# Fitting a two-helix minibinder to the chaperone FliS

The binding site on FliS, a flagellar secretion chaperone from Desulfoluna, poses a problem of mixed chemistry. Its helices present greasy side chains among acidic and basic ones, so a binder has to cover the hydrophobic surface without stranding the charges beside it.

Target sequence: MTPMTYSAYAASAAREDLPQDRILVMLYEGAIKFIHLAVRGIDEKRPALKGEYISKVLAILTELSAALDMERGGEIAENLAALYDYMVRRLTEANIKNDTAALREVETLIVSLKEGFAEASRIRRQSSVRQPEKPRESCGVCVAI

The starting minibinder has 63 residues, arranged as an N-terminal loop and two helices.

Starting sequence: MARRRKYSREELIAIARFLIRAVVNAERYVERQGLSPEARREYRAPLREMRRRLERYLRRLEQ

All structures and outcomes here are computed predictions, and none has been checked at the bench. Each variant makes two substitutions in the binder and is compared with the parent sequence, the best design up to that point.

## 1. Y29R+L47M

Does Y29R+L47M favour or disfavour binding?

Result: It is predicted to disfavour binding. Y29, on helix 1, lies against target A101 and E105 and hydrogen-bonds to target R90 and the A102 backbone. Arginine keeps only E105 and bonds to target T108 instead. On helix 2, M47 meets target Y86 just as leucine does, so the missing tyrosine contacts are the likelier cost.

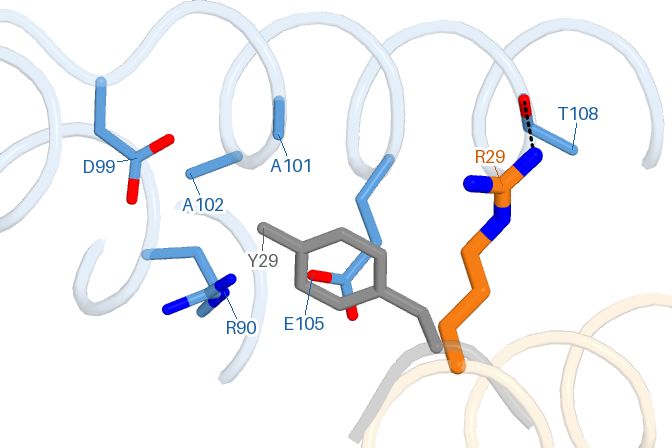
Y29R near target R90, A102, E105 and T108, with the old side chain gray, the new one orange and target residues blue. These views use one predicted model apiece and draw its polar contacts as dashes; the text goes by what most predictions agree on, which may be fewer bonds.

## 2. A2V+E42P

How does A2V+E42P compare with the parent sequence?

Result: It probably outperforms it, according to the model. Loop position 2 has no lasting target contact before or after, and proline on helix 2 removes the salt bridge from E42 to target R89. Binder A26 and Y29 pick up target E105 and R104, respectively, but the contacts offer no clear explanation. Both substitutions carry forward.

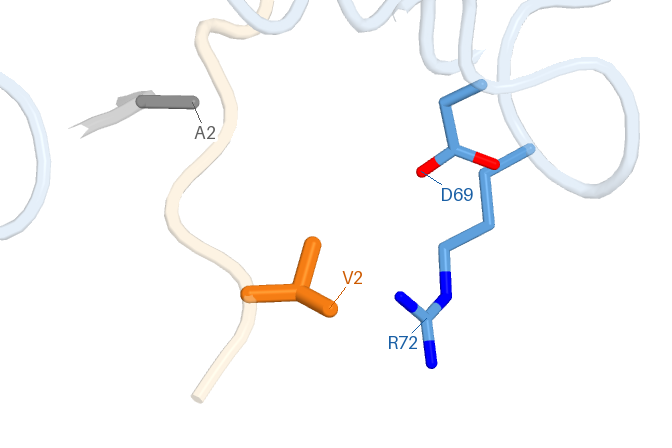
A2V near target D69 and R72, with the old binder overlaid on the new pose.

## 3. R3T+M50F

Does R3T+M50F make the binder stickier?

Result: No, it is predicted to be much less sticky. R3 only grazes target Q20, whereas T3 settles against target L68, D69, G73 and A77. On helix 2, F50 keeps methionine's contacts with target A82 and L83 but trades Y86 for N79. The binder shifts, perhaps because a rigid ring fits less easily than flexible methionine.

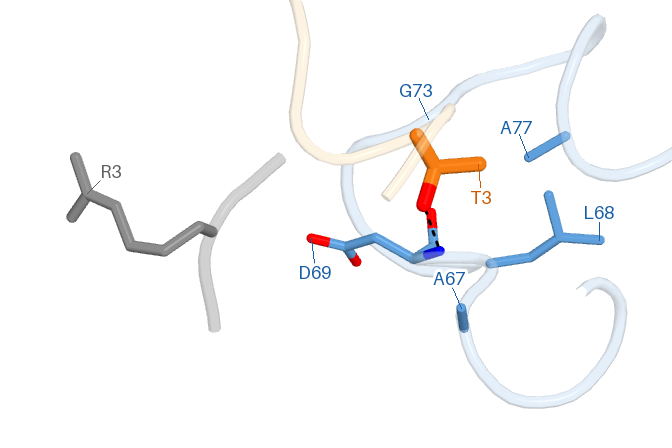
R3T near target L68, D69, G73 and A77, with the old binder overlaid on the new pose.

## 4. R5K+Y43L

Is binding favoured by R5K+Y43L?

Result: It is strongly disfavoured in the prediction. In the loop, K5 preserves arginine's salt bridge to target D21 but lets go of target Q20. On helix 2, L43 still touches target R90, but it has no hydroxyl to maintain tyrosine's hydrogen bond to target E93. Either loss could matter.

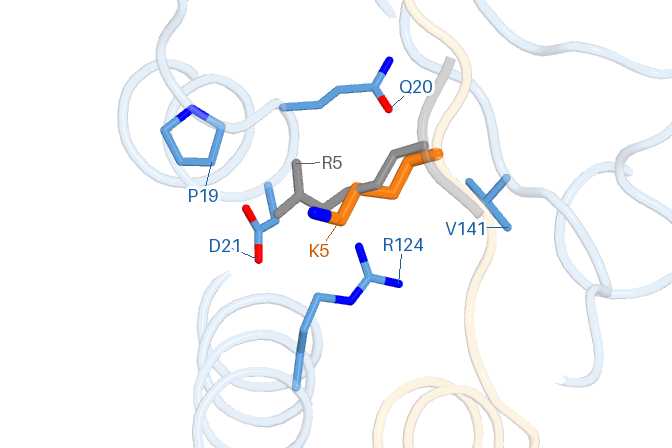
R5K beside target Q20, D21 and R124.

## 5. E11R+A16V

How does E11R+A16V fare against the parent sequence?

Result: It is expected to underperform by a wide margin, and the model cannot place it reliably. In the parent, E11 on helix 1 rests on target A120 and I123 and pairs with target R124. Arginine would turn that attraction into repulsion. A16 has no regular target contact, though valine's branching could also strain the helix.

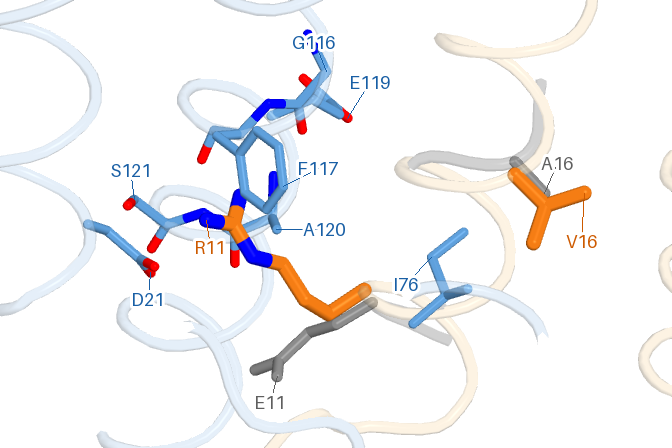
E11R+A16V overlaid on the earlier pose, near target I76, F117 and A120.

## 6. L47I+M50W

Is the binder stickier with L47I+M50W?

Result: No, it is modelled as far less sticky, with no trustworthy bound structure. The parent's L47 and M50 both lean on target Y86, and M50 also covers target A82 and L83. Tryptophan may be too bulky here, echoing M50F, although isoleucine's different shape could contribute.

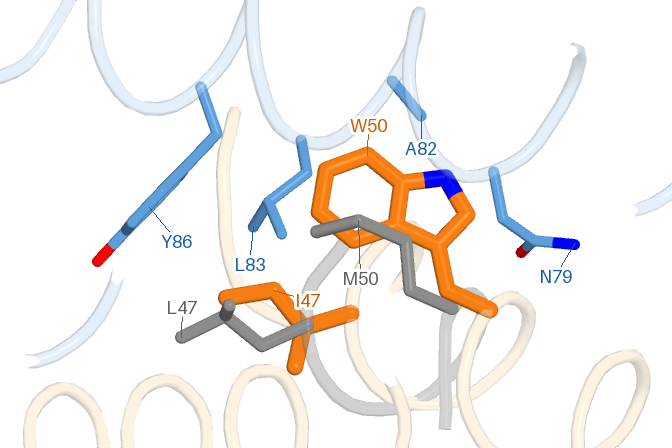
L47I+M50W beside target N79, A82, L83 and Y86.

## 7. Q33E+L61M

Does Q33E+L61M help or hinder binding?

Result: It is predicted to do neither. Q33, on helix 1, only brushes target R90, D99 and A101, and glutamate brushes A101 alone. On helix 2, L61 has no stable target contact, and methionine just reaches target E137. Both positions appear peripheral, and the parent stays.

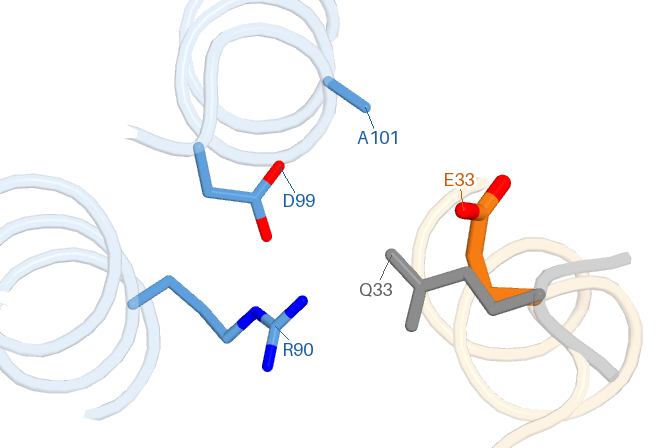
Q33E near target R90, D99 and A101.

## 8. E11D+R53Q

How does E11D+R53Q measure up to the parent sequence?

Result: It probably falls far short, and the model finds no dependable binding arrangement. Aspartate keeps E11's charge but is one carbon shorter, so it may not reach target R124. On helix 2, neutral glutamine cannot reproduce R53's salt bridge to target E78.

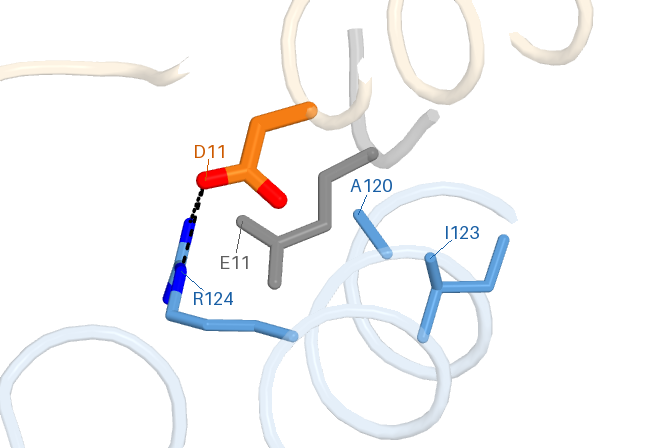
E11D beside target A120, I123 and R124.

## 9. E11D+Y43V

Does E11D+Y43V give a stickier binder?

Result: No, the prediction is a much less sticky one. D11 loses target A120 and I123 and hardly reaches R124, suggesting that length matters as well as charge. V43 retains target R90 but loses the hydrogen bond to target E93. The binder moves, and its R5 and K6 release target D21 and R124, respectively.

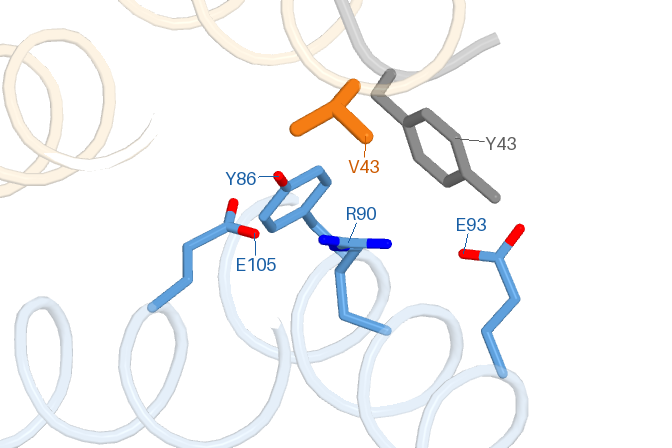
Y43V near target Y86, R90 and E93.

## 10. K6R+A16Q

Does K6R+A16Q work for or against binding?

Result: It is computed to work strongly against it. Loop position 6 bonds to target R124 through its own backbone, which arginine preserves. Q16 lightly touches target I76 and N79, where alanine has no steady contact. Crowding would fit both this result and A16V, but the contacts do not account for so large a drop.

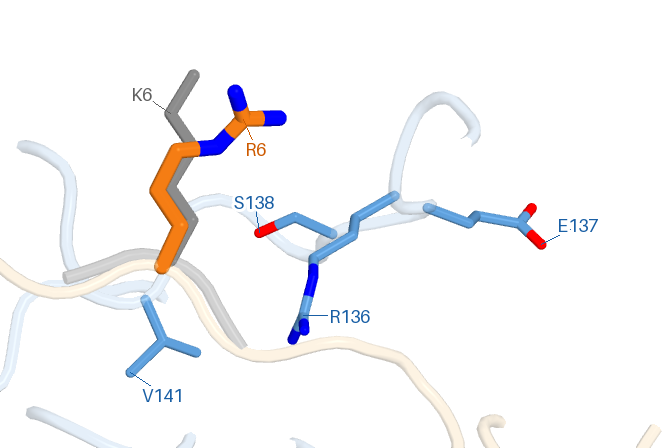
K6R near target R136, E137, S138 and V141.

## 11. L47A+L61F

Where does L47A+L61F stand relative to the parent sequence?

Result: It is predicted to underperform badly, and its position on the target is uncertain. Alanine is probably too short to replace L47 against target Y86. Position 61 lies off the interface and accepts methionine in variant 7, which points toward position 47, though phenylalanine is not cleared.

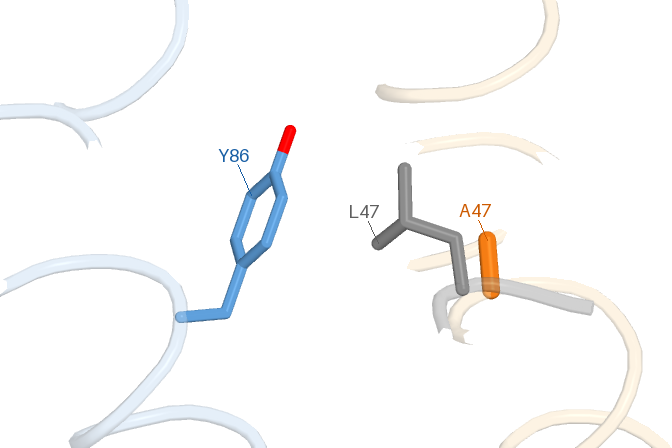
L47A beside target Y86.

## 12. S8T+F18G

Does S8T+F18G make the binder stickier?

Result: Yes, it is predicted to be stickier. S8, in the loop, skims target R136, while T8 rests against both R136 and K134. On helix 1, F18 lies across target E115, G116 and E119, whereas glycine makes only glancing contacts. Removing a ring from this acidic patch may let the helix sit closer, and binder A14 does gain target A120. Neither substitution is tested alone, and both carry forward.

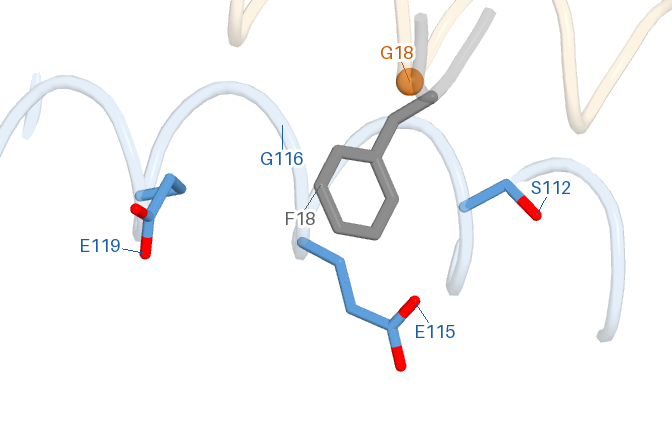
F18G near target S112, E115, G116 and E119.

## 13. M1E+Y7D

Does M1E+Y7D favour binding?

Result: No, it is expected to disfavour binding strongly. In the parent, M1 grazes the target's C-terminal end, while Y7 touches target C139 and shares a backbone hydrogen bond with target E137. E1 finds no lasting partner, D7 bonds to target S127 instead, and the binder shifts. Replacing two largely nonpolar side chains with acids may unseat the loop.

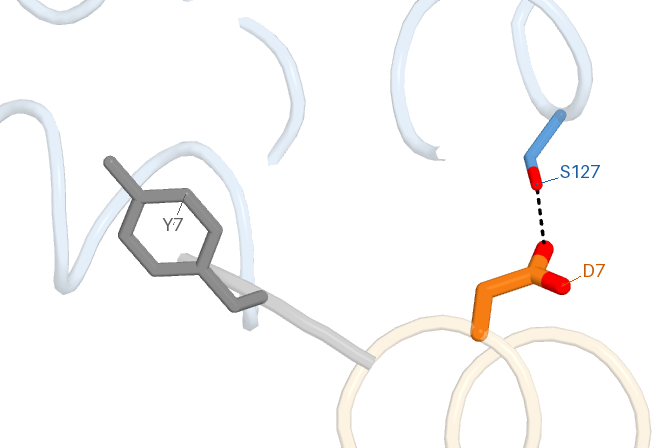
Y7D beside target S127, with the old binder overlaid on the new pose.

## 14. R5D+E11L

How does R5D+E11L compare with the parent sequence?

Result: In the model, it probably performs far worse. R5 contacts target Q20, D21 and R124, but D5 holds none of them, plausibly because D21 repels it. L11 still covers target A120 and I123 but cannot pair with R124. With both salt bridges gone, the binder changes position.

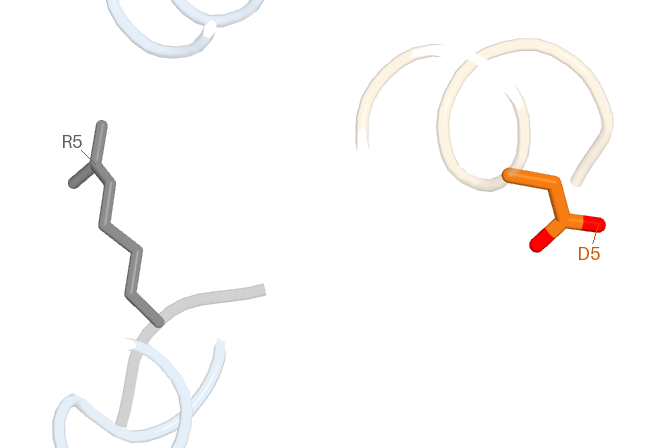
R5D with the old binder overlaid on the new pose and no target residue close enough to draw.

## 15. R5K+A22L

Is the binder stickier with R5K+A22L?

Result: No, it is predicted to be far less sticky, and no convincing complex emerges. The parent's A22, on helix 1, sits against target L109, where leucine may not fit. R5K also appears in variant 4, so replacing the arginine that contacts target Q20 and D21 remains a suspect.

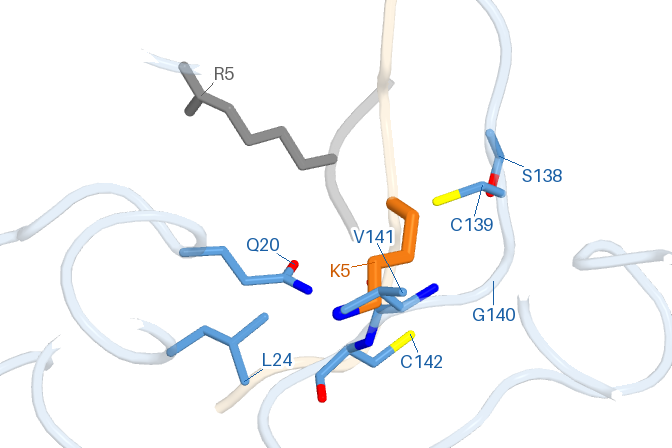
R5K overlaid on the earlier pose, near target Q20, L24 and C139.

## 16. R4G+Y57R

Does R4G+Y57R favour or disfavour binding?

Result: It is predicted to favour binding. R4 forms a salt bridge with target D69 but sits close to the like-charged target R72, and glycine removes both interactions. On helix 2, R57 keeps tyrosine's contact with target I76 and loses E75. Binder M1 now lies on target I76 and A77 and shares a backbone hydrogen bond with D69, perhaps because glycine frees the loop to turn. Both substitutions carry forward.

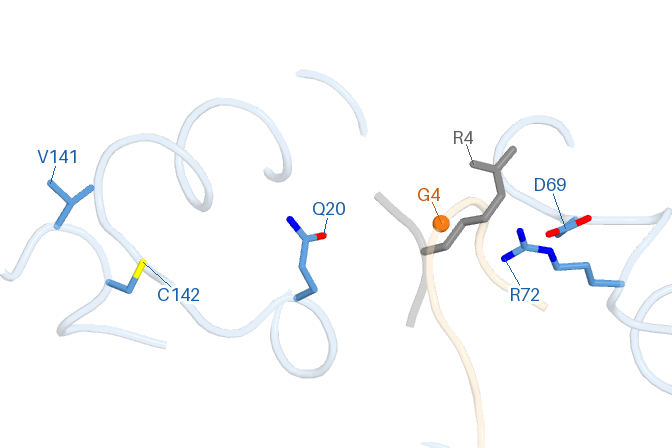
R4G near target Q20, D69 and R72.

## 17. K6G+N25E

How does K6G+N25E rate against the parent sequence?

Result: The model suggests it probably matches it. G6 keeps the backbone hydrogen bond to target R124, which needs no side chain. On helix 1, E25 touches target T108 as asparagine does and adds a hydrogen bond to target S112. The pair brings no net benefit, so the parent stays.

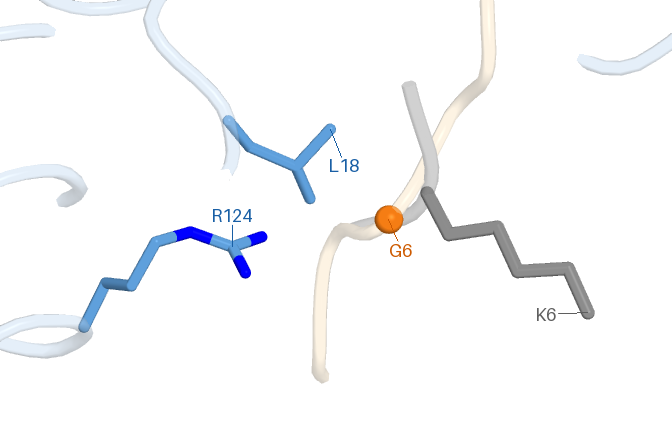
K6G near target L18 and R124.

## 18. N25E+R57Y

Does N25E+R57Y make the binder stickier?

Result: No, it is predicted to be about equally sticky. E25 again bonds to target S112, and the restored Y57 covers target E75 as well as I76. This hints that R4G drives the gain in variant 16, although N25E could mask an effect at position 57. The parent is retained.

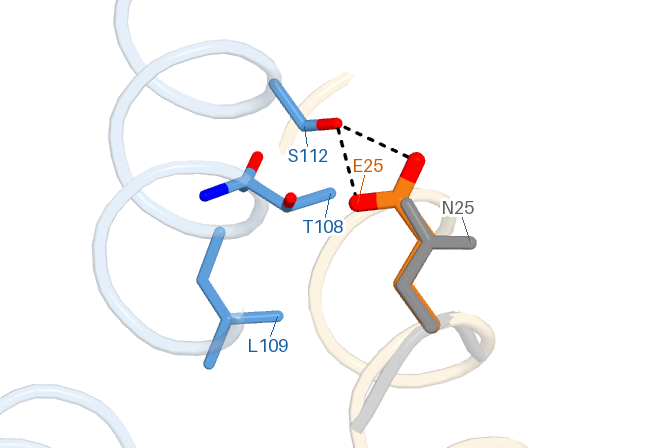
N25E beside target T108, L109 and S112.

## What FliS wants from a binder

The best design is variant 16, which carries A2V+R4G+S8T+F18G+E42P+Y57R. It is predicted to be far better than the start, with a confidently modelled interface.

Final sequence: MVRGRKYTREELIAIARGLIRAVVNAERYVERQGLSPEARRPYRAPLREMRRRLERRLRRLEQ

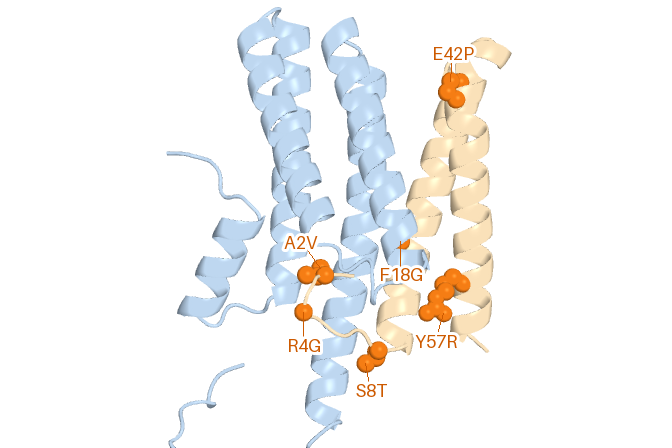
The final complex, with the target pale blue, the binder pale orange and side chains that differ from the start as orange spheres.

The predictions favour a hydrophobic centre that is not overfilled. Binder L12, I15, L19 and V23 cover target I76, L80, L83, L113 and F117, while small A22 meets target L109. On helix 2, leucine at 47 and flexible methionine at 50 suit the surface around target A82, L83 and Y86. Glycine at 18 accompanies an improvement, despite making fewer contacts than phenylalanine.

Around that centre, the predictions favour polar side chains with the right charge and reach: binder R5 for target D21, E11 for target R124, Y43 for target E93 and R53 for target E78. Tyrosine also appears to suit position 29, beside target E105 and T108. In the loop, they favour glycine at 4, with M1 on the hydrophobic patch at target I76 and L80, and backbone hydrogen bonds from binder positions 1, 3 and 6.

The changes to avoid are replacing R5, E11 or Y43, putting aromatic rings at 50, enlarging A16 or A22, shrinking L47, and placing acids at 1 and 7. Each comes from paired substitutions, so the individual blame remains an inference.